The binder covers a mostly helical surface of a DUF977 family protein from an unclassified Wolbachia. Here a small patch of alanine, leucine and isoleucine lies among lysines, acidic residues and other polar side chains, next to a short loop.

Target sequence: MSHEKVLNLYLPPLSAKVLALLSKHGRLTIKDLENITKANCNTLKKHVSNLVKSNHITQHGKGKATWYVI

The starting binder is an antibody Fv: VH: EVQLVESGGGLVQPGGSLRLSCATSGFTFSDDWMSWVRQAPGKGLVWIGEVNAADGETNYTPSLKDQFTISRDNAKNTLYLQMNSLRAEDTAVYYCTRTNLEELLLNPNAQGYWGQGTLVTVSS VL: DIQMTQSPSSLSASVGDRVTITCRASQDISKYLNWYQQKPGKAPKLLIYYASSLASGVPSRFSGSGSGTDFTFTISSLQPEDIATYYCQQTQKHRSTFGQGTKLEIK

This is the structural model for those sequences.
Amino acid sequence: MSHEKVLNLYLPPLSAKVLALLSKHGRLTIKDLENITKANCNTLKKHVSNLVKSNHITQHGKGKATWYVI
Amino acid sequence: EVQLVESGGGLVQPGGSLRLSCATSGFTFSDDWMSWVRQAPGKGLVWIGEVNAADGETNYTPSLKDQFTISRDNAKNTLYLQMNSLRAEDTAVYYCTRTNLEELLLNPNAQGYWGQGTLVTVSS
Amino acid sequence: DIQMTQSPSSLSASVGDRVTITCRASQDISKYLNWYQQKPGKAPKLLIYYASSLASGVPSRFSGSGSGTDFTFTISSLQPEDIATYYCQQTQKHRSTFGQGTKLEIK
């Protein structure tokens, strides 16, 4: 909660939305995030990739079965 | 508070054209998707299409695509529906609506928002 | 396009009854399904989003369940003010479709 709020102040808006969605709803796939946010697919994938690289979220599974959690 | 108010409905002759407006307030218009939905008297809801206010991207029910054009004016926070070559079967109440799933999932006070509707009657 | 089929088209029930309405999608829509209530002369009101989440201010007697192609909307104990037509709506793709509606009457 407080950690997420501090990070949201310093993250791009779409990255902050992804974190908020995962915090609220547990785990989501990239397809879920696309359907929920209606963001451009390539833009969304870039933000998700950056969040994984910075250890804000963890990637599980492979291919189209890939899902993410905080 | 969020408000959506449709206007521009009325009686129109077959073959005619009409532009409906949806004035909005109480939310950030320029970064969201909005839709038009219609309902013929005694009939069900029919999704017409949507527009992304940020870039003007549109999606339509395919059978309605050639007849209807959805647009917006971000300076006026207004959504439009241009209707052409109108026929009797286009008689309906026309609604604008904003149901944003991201907002619903993140904000416990968020709602689905619909205008009151504006009646379009296509008749001789 | 994704077709949404509601069952039944109409039903009549008594106050206090459990009411169940179903909606079937022609292909997998995951949980991208809403339920609306519409009273005569009024705009639709969102009751359930994301298949099972209750919208703000909606009484807890309303619920939704399902995923994929088969979805259920339930009123646990019917009240007189629940007389309305109910619609499901799929919202998965860049095209949305409504079910044909279910008219609910009180006996």

All structures and outcomes described here are computed, and none has been tested by experiment. Numbering is sequential along each chain, with binder residues marked heavy or light.

In the starting model, CDR-H3 lies across the helices. Heavy L101 rests on target I36, and heavy E102 meets target K17, I36 and T37, forming a salt bridge with the lysine. Heavy L105 touches target L21, H25 and I36 and hydrogen-bonds to H25 through its backbone, while heavy L106 covers target A20 and L21. Heavy W33 lies against target K38, which pairs with heavy E50. Light Y32 hydrogen-bonds to target D32 and leans on target N35.

The mutant heavy D32Y/T99F has higher predicted affinity than the starting design. Neither position, in CDR-H1 and CDR-H3 respectively, touches the target consistently before or after, so contacts do not explain the gain. The aromatic rings may support the binding loops, although their contributions cannot be separated. Both replacements are carried forward in the current lead.

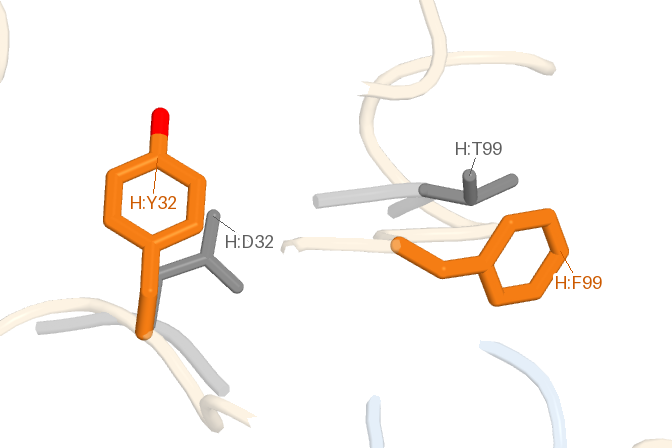
Heavy D32Y/T99F, with old side chains gray and new ones orange; target residues, blue in close-ups, are too distant to appear here. The close-ups each come from a single predicted structure, whose polar contacts are dashed; a bond that most other predictions lack is treated as absent in the text.

With heavy L106W/light Y32F, predicted affinity is much lower than for the current lead. The tryptophan keeps target A20 but trades L21 for K24. The phenylalanine lies against target D32, N35 and I36, yet lacks the hydroxyl for a hydrogen bond to D32. Elsewhere, light Q92 gains contact with target N35 and heavy E102 loses target T37. Either replacement could be responsible, and neither is kept.

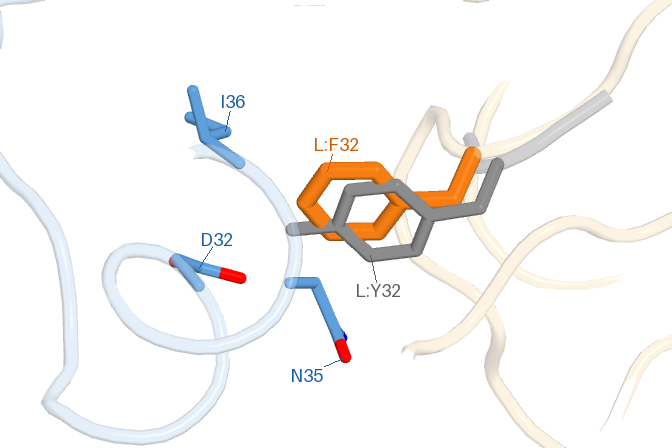
Light Y32F beside target D32, N35 and I36.

Heavy L101Y alone gives far lower predicted affinity. Tyrosine contacts target I36 just as leucine does, so the contacts offer no clear cause. The larger ring may fit poorly in the space available.

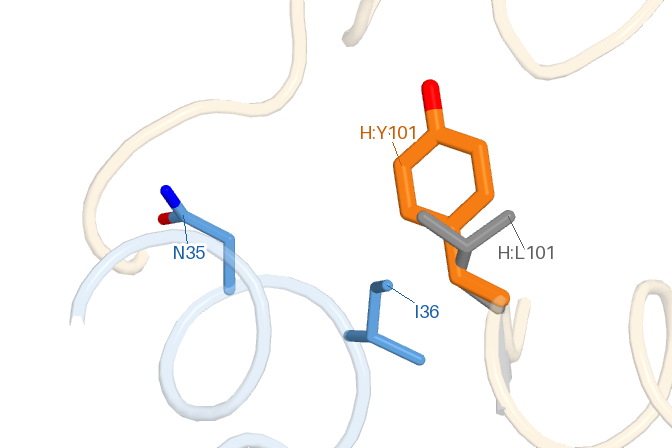
Heavy L101Y with target N35 and I36.

For light Y32G, predicted affinity is sharply lower. Glycine removes both the CDR-L1 ring that rests on target N35 and the hydroxyl that bonds to target D32, and the Fv can no longer be placed reliably. This suggests that the tyrosine helps anchor the light chain.

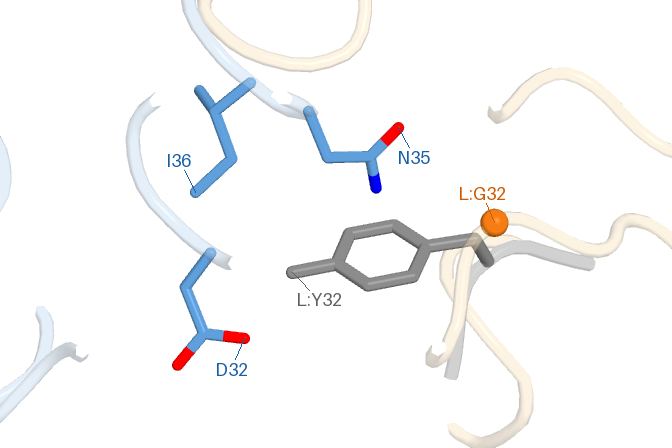
Light Y32G near target D32, N35 and I36.

Heavy L101F leaves predicted affinity much lower. Contact with target I36 again persists. Because phenylalanine fares as tyrosine does, the likely problem is aromatic bulk or shape more than the tyrosine hydroxyl.

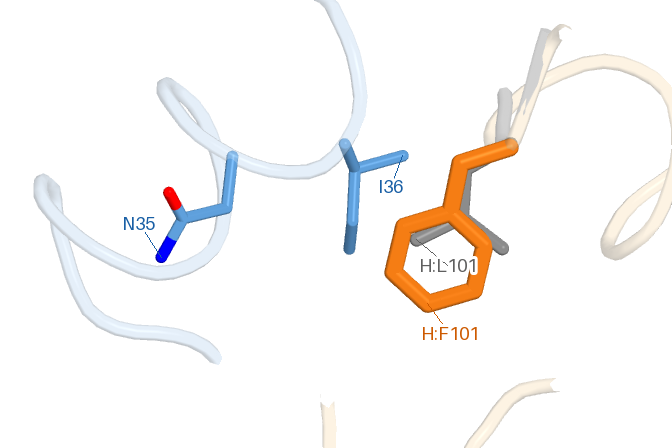
Heavy L101F alongside target N35 and I36.

The replacement heavy E102I lowers predicted affinity. Isoleucine still touches target K17 and I36 and adds L21, but it gives up the T37 contact, the salt bridge to K17 and a backbone-to-backbone hydrogen bond with I36. Extra nonpolar contact apparently does not repay these losses.

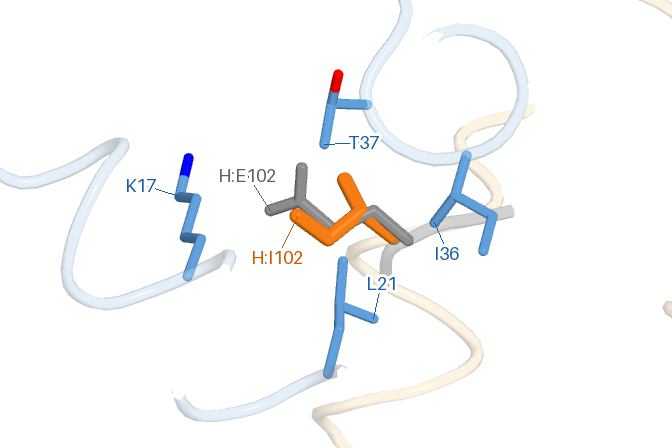
Heavy E102I among target K17, L21, I36 and T37.

In heavy L101V/E102S, predicted affinity is far lower. No dependable binding mode emerges. Both side chains are shortened, which probably withdraws packing from target I36 while removing the charge that pairs with target K17.

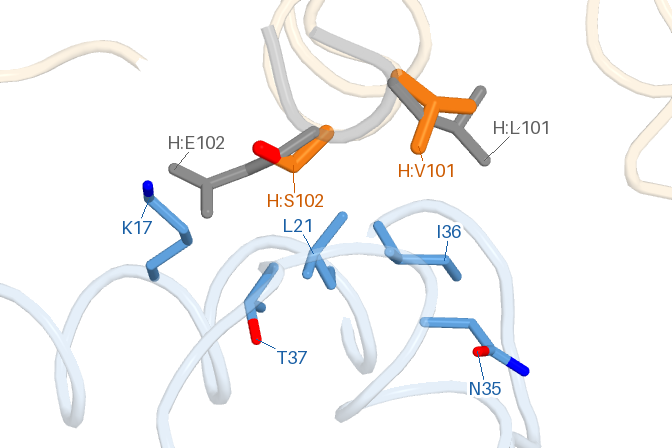
Heavy L101V/E102S with target K17, L21, N35, I36 and T37.

Heavy L101Q/light K93R also yields much lower predicted affinity. In the current lead, heavy L101 touches target I36, and light K93 of CDR-L3 lies against target E34 with its backbone bonded to target N35. The mutant's placement is too uncertain to assign new contacts. A polar amide may suit the isoleucine poorly, or the broader arginine may be hard to accommodate despite its conserved charge.

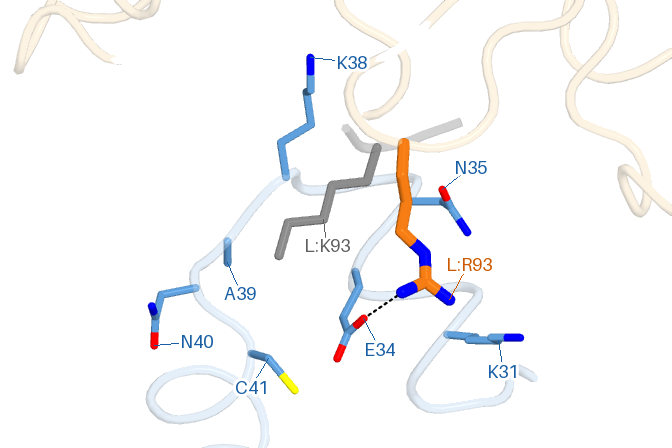
Light K93R with nearby target residues, including K31, E34, N35 and K38.

With heavy N100S, predicted affinity is higher. Neither asparagine nor serine makes lasting contact with the target, so the effect is presumably indirect, perhaps through the shape of CDR-H3. The resulting model shows a salt bridge from light K93 to target E34 and a hydrogen bond from the heavy L106 backbone to target K24. This replacement joins heavy D32Y/T99F in the current lead.

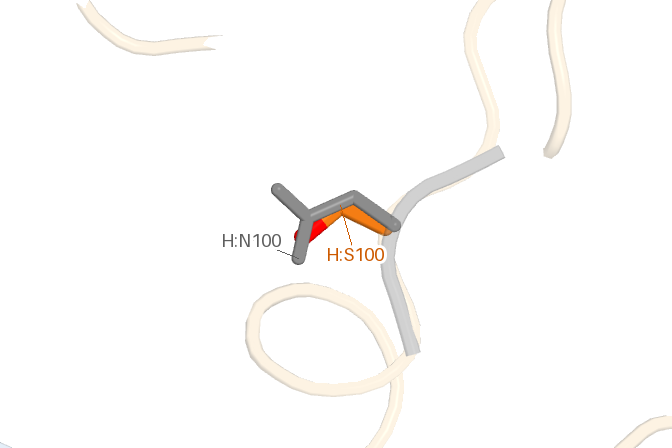
Heavy N100S, with no target residue near enough to be drawn.

Heavy E102H/L105Q has far lower predicted affinity than this updated lead. The complex has no well-defined arrangement. Histidine cannot supply the negative charge that faces target K17, and glutamine puts a polar group where leucine meets target H25 and I36. Both changes may contribute.

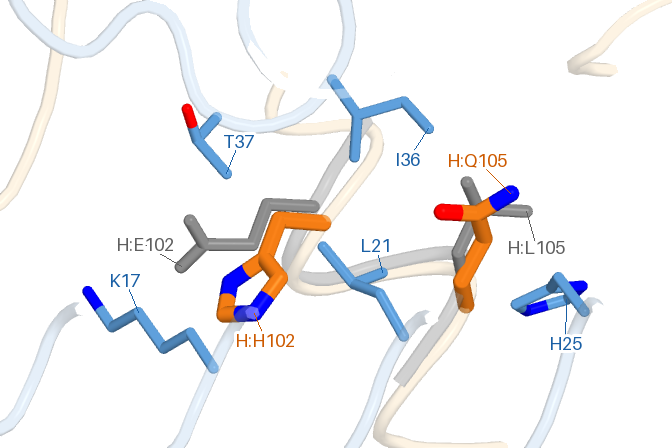
Heavy E102H/L105Q laid onto the earlier design's pose, with target K17, L21, H25, I36 and T37.

For heavy L105V/P108K, predicted affinity is much lower. The position of the Fv becomes uncertain. Valine may be too short to reach target H25 and I36 as leucine does. Heavy P108 has no persistent target contact, but losing its rigid ring could loosen the loop.

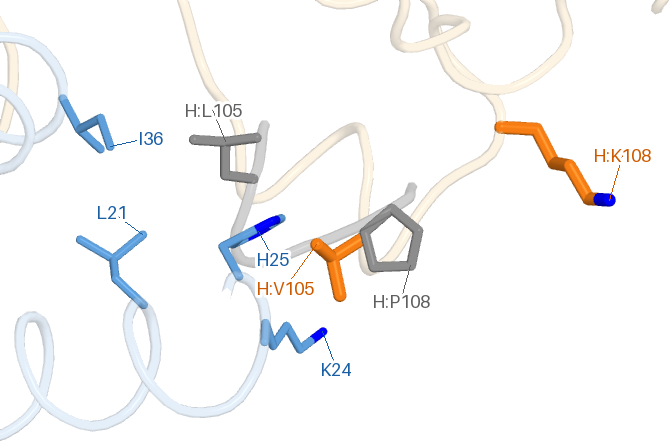
Heavy L105V/P108K superimposed on the earlier pose, near target L21, K24, H25 and I36.

The pair heavy L105S/L106R lowers predicted affinity greatly. The original leucines together cover target A20, L21, H25 and I36, whereas the mutant finds no reliable placement. A small polar residue and a positive one are probably poor partners for a nonpolar patch bordered by lysines.

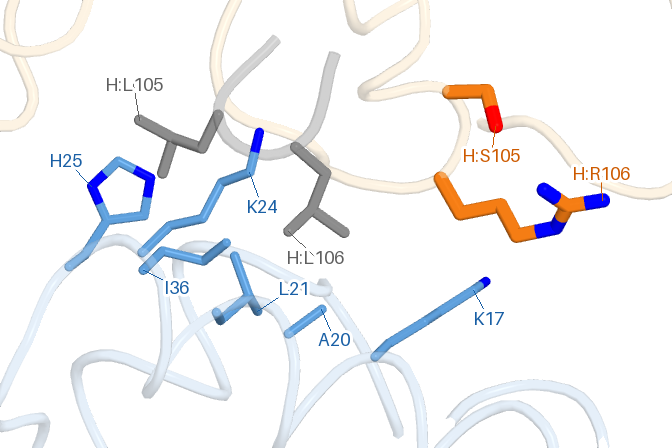
Heavy L105S/L106R on the earlier pose, with target K17, A20, L21, K24, H25 and I36.

With heavy L106E/light Q92S, predicted affinity is again far lower. Glutamate leaves target A20 and L21 and only grazes K24. Light Q92 merely brushes target K31 and N35, and serine retains just the faint N35 contact. The backbone hydrogen bond of heavy L105 shifts from target H25 to K24, heavy E102 loses target T37, and light K93 loses its salt bridge to target E34. New packing of light Y32 against target D32 and a hydrogen bond from light H94 to target E34 evidently do not compensate. Lost nonpolar cover is a plausible cause, though the replacements are not tested separately.

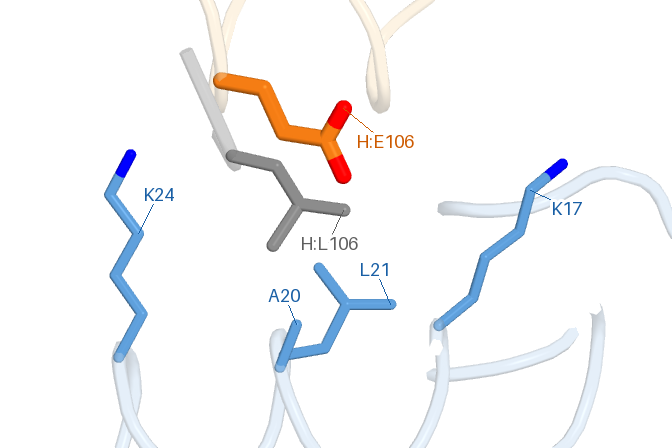
Heavy L106E beside target K17, A20, L21 and K24.

Heavy L105G/L106S gives much lower predicted affinity. Its contacts cannot be assigned with confidence. Removing both leucines strips away the side chains that cover target A20, L21 and H25, and glycine may also make the loop more flexible.

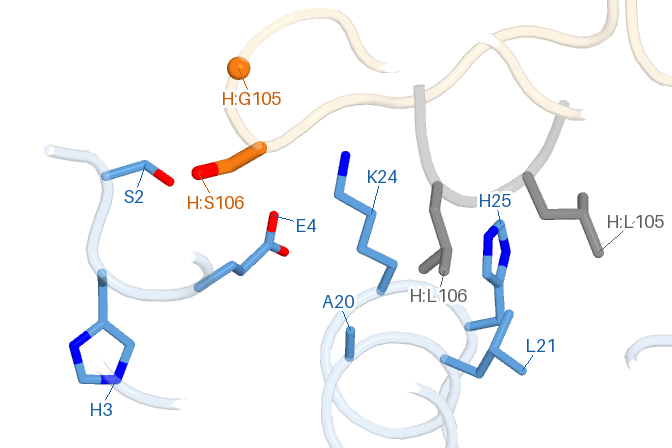
Heavy L105G/L106S overlaid on the earlier pose, with target residues including A20, L21, K24 and H25.

In heavy L105R/light Y50K, predicted affinity is sharply lower. No convincing complex is modelled. Arginine replaces the leucine against target H25 and I36, while lysine replaces a CDR-L2 tyrosine that only skims I36. Added positive charge may be unwelcome on this lysine-rich surface.

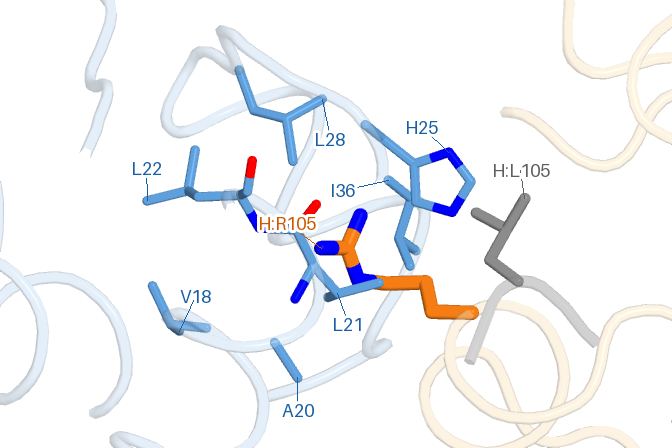
Heavy L105R placed on the earlier pose, among target residues including A20, L21, H25 and I36.

The mutant heavy L106Y/light Q92Y has far lower predicted affinity. Heavy Y106 keeps target A20 and L21 and hydrogen-bonds to the backbone of K17 and L21, though its own backbone bond to K24 disappears. Light Y92 makes firmer contact with target K31. However, heavy L105 again switches its backbone bond from target H25 to K24, heavy E102 loses target T37, and the salt bridge between light K93 and target E34 breaks. The local gains seem to come at the expense of the surrounding interface.

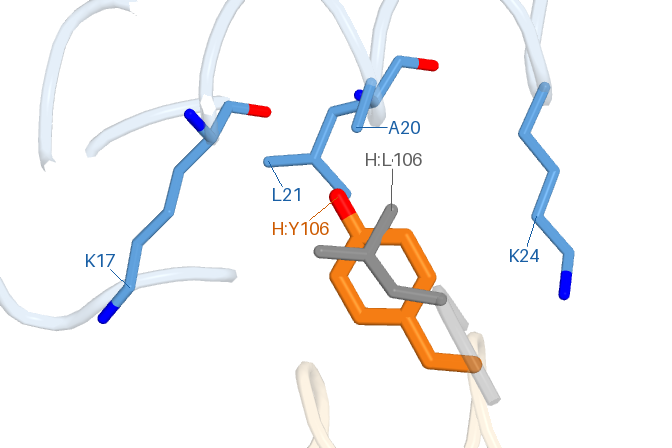
Heavy L106Y with target K17, A20, L21 and K24.

The best design overall is heavy D32Y/T99F/N100S. Its predicted affinity is much higher than that of the starting Fv, and its interface is modelled with moderate confidence.

Final sequence: VH: EVQLVESGGGLVQPGGSLRLSCATSGFTFSDYWMSWVRQAPGKGLVWIGEVNAADGETNYTPSLKDQFTISRDNAKNTLYLQMNSLRAEDTAVYYCTRFSLEELLLNPNAQGYWGQGTLVTVSS VL: DIQMTQSPSSLSASVGDRVTITCRASQDISKYLNWYQQKPGKAPKLLIYYASSLASGVPSRFSGSGSGTDFTFTISSLQPEDIATYYCQQTQKHRSTFGQGTKLEIK

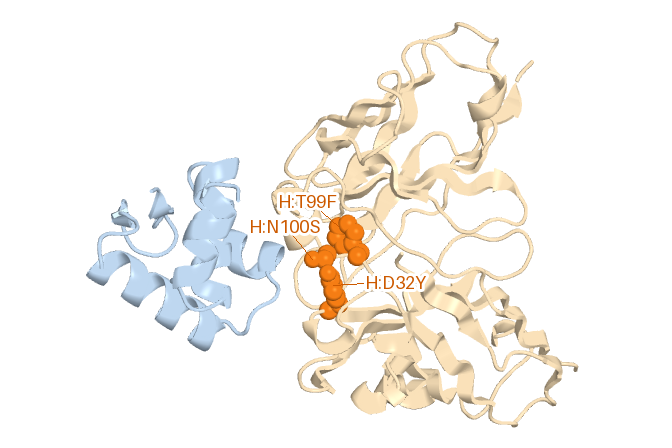
The whole final complex, with the target pale blue, the binder pale orange and side chains that differ from the start as orange spheres.

Against this target, the predictions favor leucines at heavy 101, 105 and 106 over target A20, L21, H25 and I36, glutamate at heavy 102 opposite target K17, and tyrosine at light 32 against target D32 and N35. Single replacements support the choices at heavy 101, heavy 102 and light 32, whereas the evidence for heavy 105 and 106 comes only from combinations. The final model also pairs light K93 with target E34 and holds target K38 with heavy W33 and E50, although these heavy positions are never varied. The predictions disfavor aromatic rings at heavy 101, loss of the glutamate or the light-chain tyrosine, and combinations that make the leucines smaller, bulkier, polar or charged. They favor preserving these contacts and adjusting nearby positions that lack steady target contact, as with heavy Y32, F99 and S100.